The starting design is a nanobody with no confidently predicted way of sitting on its target, a bacterial GNAT family N-acetyltransferase. Every structure and outcome here is a computed view of the interface, and none is a laboratory measurement.

Target: MAATPESIKVEPVAWLHPDAQAMRAQLSEELGARYLDRESIPNHLPREFFVDEVSVLFVAIARVQGLSIGHIALRRLGEEVELKNMYVARPLRGAGVAMRLLEAAETFAERRDVPRIILQTGDRQPEAVRFYLRMGYQRIPIYEPYQNLSYSNCFEKRFSN

Starting nanobody: DVQLVESGGGLVQAGGSLGLSCAASGTTLPPIYAGWYRQAPGKQREMVATSILGDIINYADSAKGRFTISRDNAKNTVYLQMNSLKPEDTAVYYCNYYTLKSPGNFLEYWGQGTQVTVSS

Residues are numbered sequentially along each chain. Each mutant is made from, and compared with, the working design, meaning the best so far.

Is p.Ile32Leu/p.Tyr98Arg predicted to bind more strongly than the working design, or more weakly? More weakly. It reshapes a hydrophobic side chain in CDR1 and replaces a CDR3 aromatic ring with a positive charge. Neither design settles on the target, so no contact explains the decline.

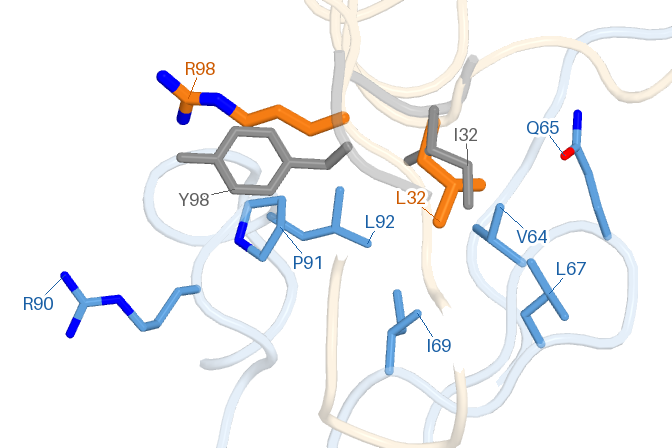
The p.Ile32Leu/p.Tyr98Arg sites, with old side chains gray, new ones orange and target residues, including Val64, Pro91 and Leu92, blue. In every panel, a dashed line is a polar contact in that particular model; some don't hold up in repeat predictions, and the text doesn't count them.

Would p.Leu100Met/p.Asn105Ser hurt the modelled grip? No, it should hold about steady. These conservative CDR3 edits keep one position hydrophobic and the other polar. Placement remains uncertain, and neither is kept.

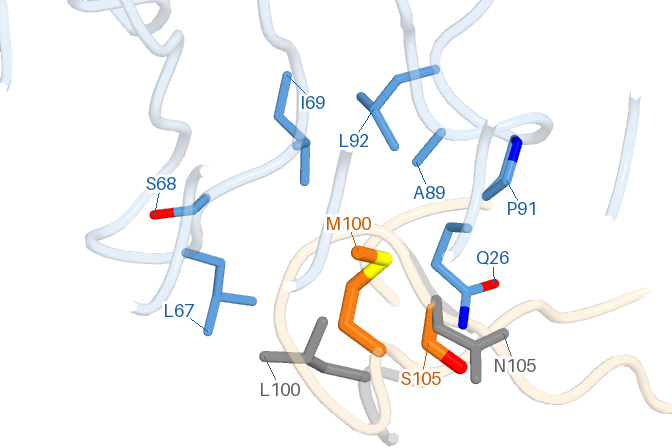
The p.Leu100Met/p.Asn105Ser sites with target Gln26, Leu67 and Ile69.

Is p.Gly104Ala expected to bind less or more avidly? Less avidly. The added methyl group could restrict how CDR3 bends, but without a dependable pose this is only a guess.

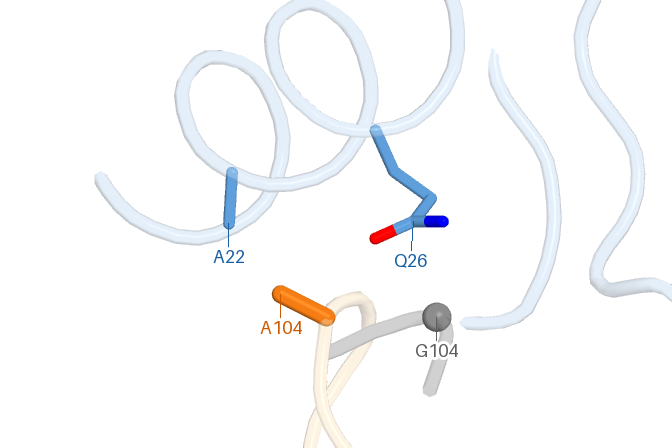
The p.Gly104Ala site with target Ala22 and Gln26, the old binder laid onto the new pose.

Does p.Ile32Phe/p.Asn105Arg make a stronger or a weaker predicted binder? A weaker one. CDR1 gains a bulky ring and CDR3 a long, charged side chain. With no reliable placement before or after, the cause is unclear, and the starting design stays.

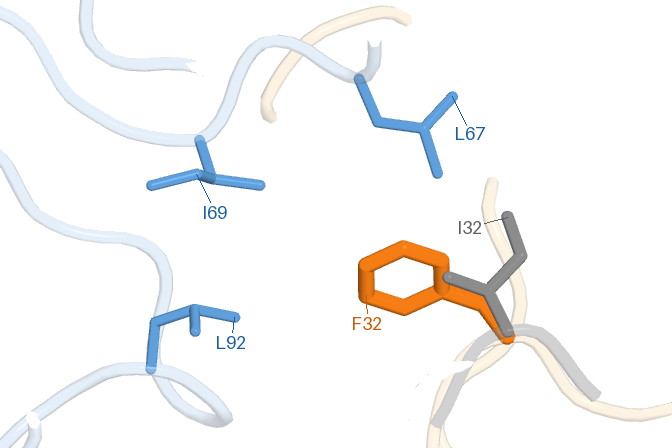
The p.Ile32Phe site with target Leu67, Ile69 and Leu92, the old binder laid onto the new pose.

Would p.Ile56Thr weaken predicted binding? No, it would improve it greatly. The nanobody now takes up a confident pose, with Thr56 in CDR2 resting against Ala95 in a target loop. Threonine keeps isoleucine's branching but is smaller and more polar, which may suit a close, partly exposed spot, though this contact alone hardly explains so large a gain. The mutant becomes the working design.

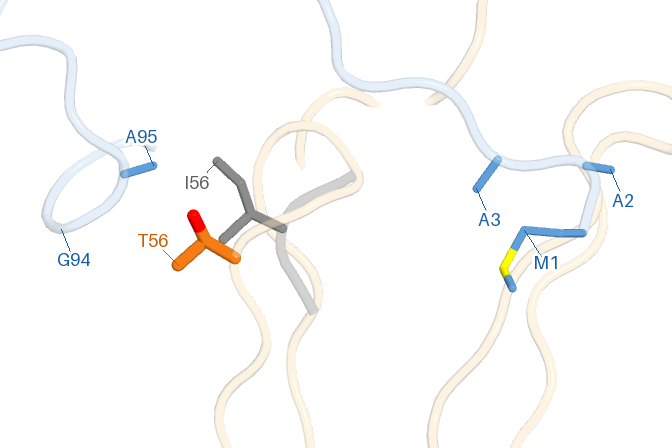
The p.Ile56Thr site with target Ala3, Gly94 and Ala95.

Should p.Pro30Ser/p.Tyr98Thr bind less or more avidly in the model? Far less avidly. In the working design, the backbone of CDR1's Pro30 hydrogen-bonds to target Gln65, and CDR3's Tyr98 lies against target Pro91. The mutant loses its defined pose altogether. Aromatic rings pack well on proline, so shrinking Tyr98 is a plausible cause, but loosening CDR1 could also contribute.

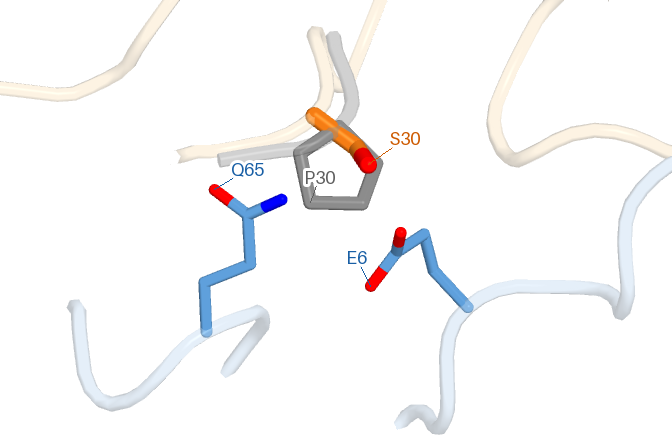
The p.Pro30Ser site with target Glu6 and Gln65.

Which better describes p.Leu29Arg/p.Tyr33Arg, a stronger predicted binder or a weaker one? A stronger one. In CDR1, Leu29 only grazes target Gln65, whereas Arg29 hydrogen-bonds to its backbone. Arg33 preserves tyrosine's packing on target Pro91 and adds a hydrogen bond to that backbone too.

Arginine's reach and hydrogen-bond donors suit exposed backbone carbonyls. The gains apparently outweigh two losses: binder Leu53 leaves target Ala95, and binder Gly104 gives up a backbone hydrogen bond to target Tyr87. Both arginines are carried forward and share the credit.

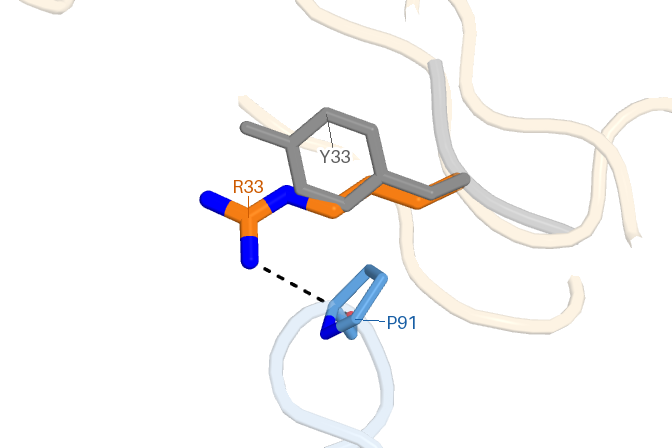
The p.Tyr33Arg site with target Pro91.

Would p.Lys101Ile hurt the computed grip? Yes, severely. Lys101 in CDR3 only brushes target Leu67, yet with isoleucine there the nanobody has no reliable placement. So faint a contact does not explain this. Perhaps the loop needs lysine's charge or flexibility.

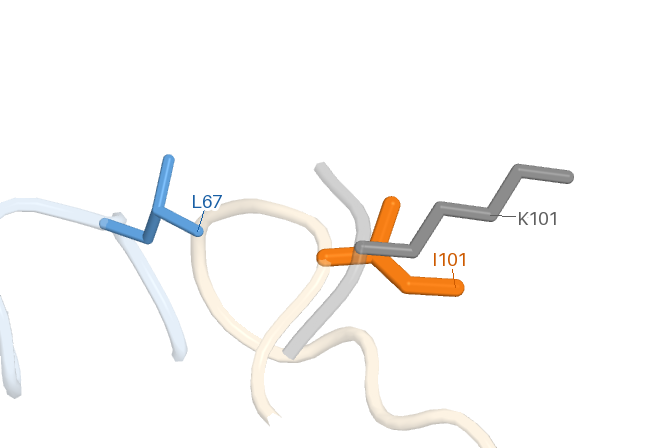
The p.Lys101Ile site with target Leu67, the mutant laid onto the earlier design's pose.

Is p.Pro30Gly/p.Ser102Arg predicted to bind less or more avidly? Much less avidly. Gly30 retains the backbone hydrogen bond to target Gln65. In CDR3, Ser102's slight touch on target Leu67 gives way to an arginine with no lasting partner, and neighboring Pro103 loses its backbone hydrogen bond to target Gln26. This suggests a disturbed CDR3, although glycine's flexibility in CDR1 may also cost something.

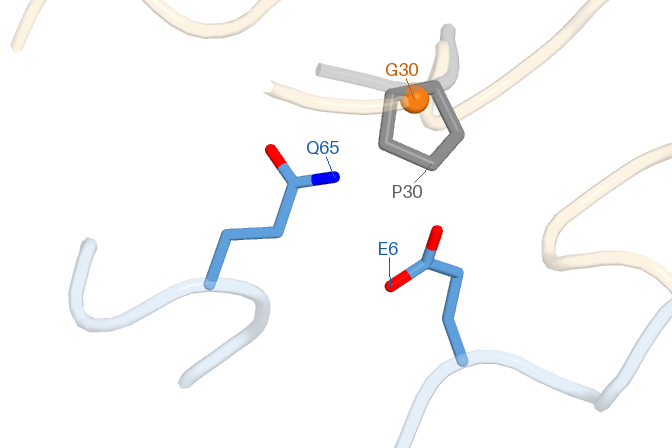
The p.Pro30Gly site with target Glu6 and Gln65.

Is p.Arg33Ile/p.Tyr98Thr a stronger or a weaker binder in the model? A far weaker one. Both original side chains pack on target Pro91, and Arg33 also hydrogen-bonds to its backbone. With two shorter replacements, the pose becomes uncertain. Both mutants carrying Thr98 lose their pose, which casts suspicion on that edit without isolating it.

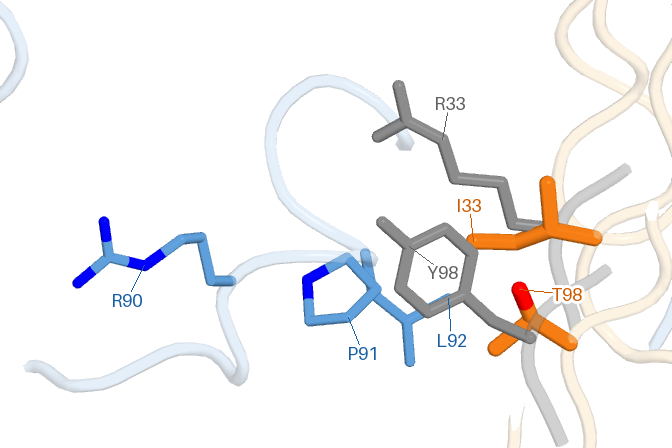
The p.Arg33Ile/p.Tyr98Thr sites with target Arg90, Pro91 and Leu92.

Would p.Thr56Ser/p.Pro103Glu loosen the predicted hold? No, it should stay about the same. Ser56 still meets target Ala95, consistent with a small polar residue being enough. Glu103 keeps proline's packing on target Asp19 and its backbone hydrogen bond to target Gln26. It adds packing on target Leu67 and Ser68, plus hydrogen bonds to Ser68, but brings a negative charge close to Asp19. That repulsion may cancel the gains. Neither edit is kept.

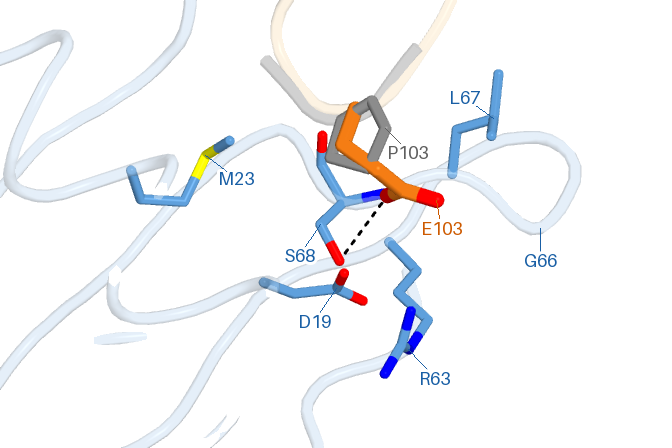
The p.Pro103Glu site with target Asp19, Leu67 and Ser68.

Should we expect p.Leu53Phe to bind less or more avidly? Far less avidly. Leu53 in CDR2 packs against target Glu6, Ile8, Val64 and Leu92, with a backbone hydrogen bond to Glu6. Phenylalanine keeps all this and also reaches target Ile69, Ala95 and Val97. Binder Ile32 gains contact with target Val64 and Gln65, and binder Asn105 hydrogen-bonds to target Gln26.

These added contacts do not account for the decline. One inference is that the rigid ring crowds a hydrophobic hollow that leucine already fills well.

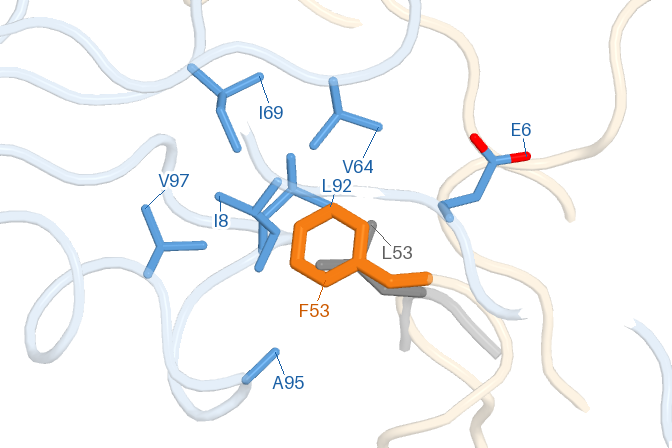
The p.Leu53Phe site with target Ile8, Val64, Ile69 and Leu92.

Which is predicted for p.Gly54Asp/p.Ser102Leu, stronger binding or weaker? Much weaker. Position 54 in CDR2 has no stable target contact either way, and Leu102, like serine, just skims target Leu67. Binder Leu53, however, loses its packing and backbone hydrogen bond with target Glu6. Aspartate might reshape the CDR2 turn or repel that glutamate. Leu102 could equally be responsible, since both mutants replacing Ser102 fare badly.

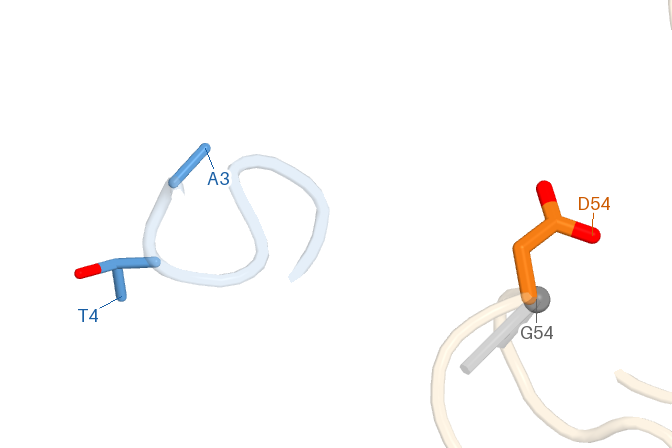
The p.Gly54Asp site with target Ala3 and Thr4.

Would p.Asn105Arg/p.Phe106Tyr hurt the modelled grip? No, it would improve it. In CDR3, Asn105 scarcely reaches target Gln26, while Arg105 packs along it and forms a salt bridge with Glu29 on the same target helix. Tyr106 keeps phenylalanine's packing on target Pro91 but loses that on Arg90. The salt bridge is the likeliest benefit, though the edits are not separated.

Binder Leu53 again loses its contacts with target Glu6, so these seem dispensable. Arg105 also appeared in an earlier, weaker mutant, but with a different partner edit and no settled pose. Both edits join the working design.

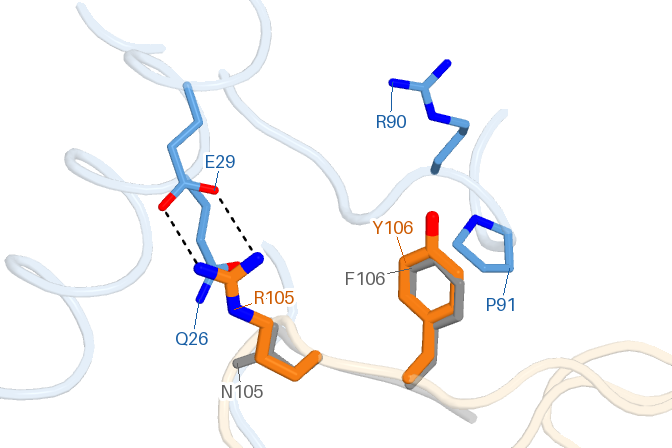
The p.Asn105Arg/p.Phe106Tyr sites with target Gln26, Glu29, Arg90 and Pro91.

Is p.Pro103Ala computed to bind less or more avidly? About equally avidly. Alanine preserves the packing on target Asp19 and the backbone hydrogen bond to target Gln26, while binder Tyr106 gains contact with target Arg90. The proline ring appears unnecessary here, but the edit offers no clear advantage and is left out.

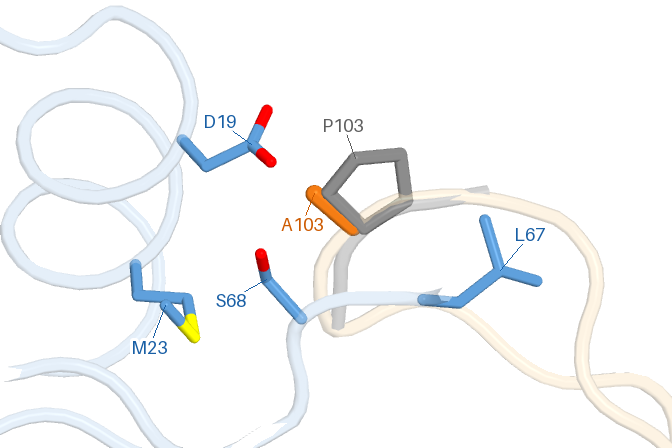
The p.Pro103Ala site with target Asp19, Met23, Leu67 and Ser68.

Is p.Pro30Glu/p.Tyr98Phe a stronger or a weaker predicted binder? Neither, as it comes out about level. Glu30 maintains the backbone hydrogen bond to target Gln65, and Phe98 still packs on target Pro91. This suggests that position 98 relies on its ring more than its hydroxyl, and that position 30 need not be proline. The working design is unchanged.

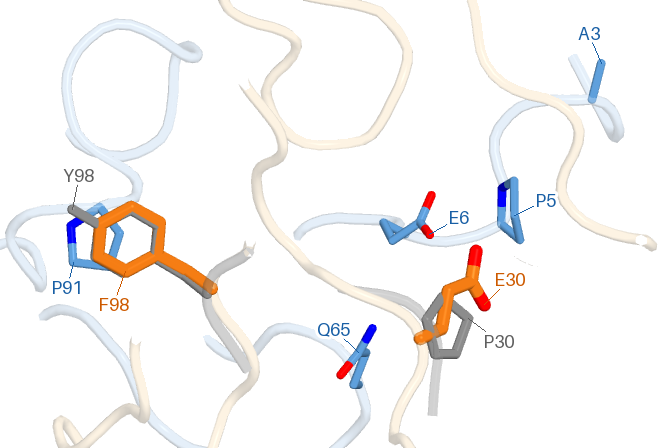
The p.Pro30Glu/p.Tyr98Phe sites with target Glu6, Gln65 and Pro91.

The best design overall carries p.Leu29Arg/p.Tyr33Arg/p.Ile56Thr/p.Asn105Arg/p.Phe106Tyr. It has a confident modelled interface and is predicted to bind far better than the starting nanobody.

Final nanobody: DVQLVESGGGLVQAGGSLGLSCAASGTTRPPIRAGWYRQAPGKQREMVATSILGDTINYADSAKGRFTISRDNAKNTVYLQMNSLKPEDTAVYYCNYYTLKSPGRYLEYWGQGTQVTVSS

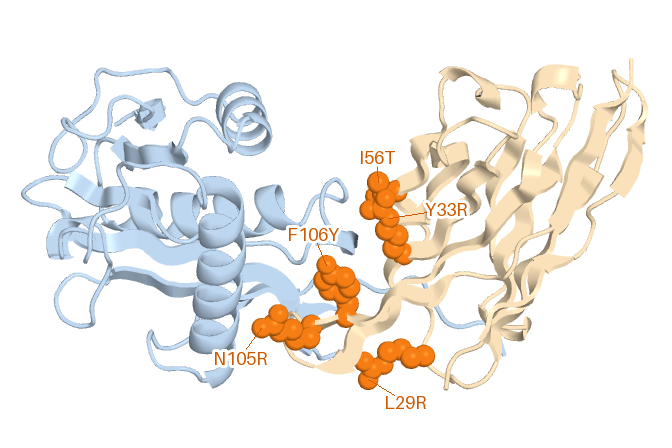
The final complex, with the target pale blue, the binder pale orange and side chains that differ from the start as orange spheres.

The predictions favor a binder that surrounds target Pro91, using Ile32, Arg33 and aromatic rings at 98 and 106. Next to this, they favor medium-sized aliphatic side chains: binder Ile52 on target Leu92 and Ala95, Leu53 on target Ile8, Val64 and Leu92, and Leu100 on target Val64, Leu67 and Ile69. Position 56, facing target Ala95, does best with a small polar residue, and threonine there gives the largest gain traceable to a single edit.

Around this core, the modelled interface uses binder Arg105 to pair with target Glu29, and backbone hydrogen bonds from binder positions 30, 103 and 104 to target Gln65, Gln26 and Ser68, respectively. Position 103 accepts varied side chains. Binder Arg29 arrives with an improvement, but its hydrogen bond is not among the final design's main contacts.

The predictions argue against phenylalanine at binder position 53, isoleucine at 101 and, on evidence from before the pose settles, alanine at 104. Less certainly, because the edits come in pairs, they discourage removing the ring at 98, enlarging Ser102 or putting aspartate at 54. On this target, extra contacts alone do not promise better predicted binding, and residues that hardly touch it can still matter greatly.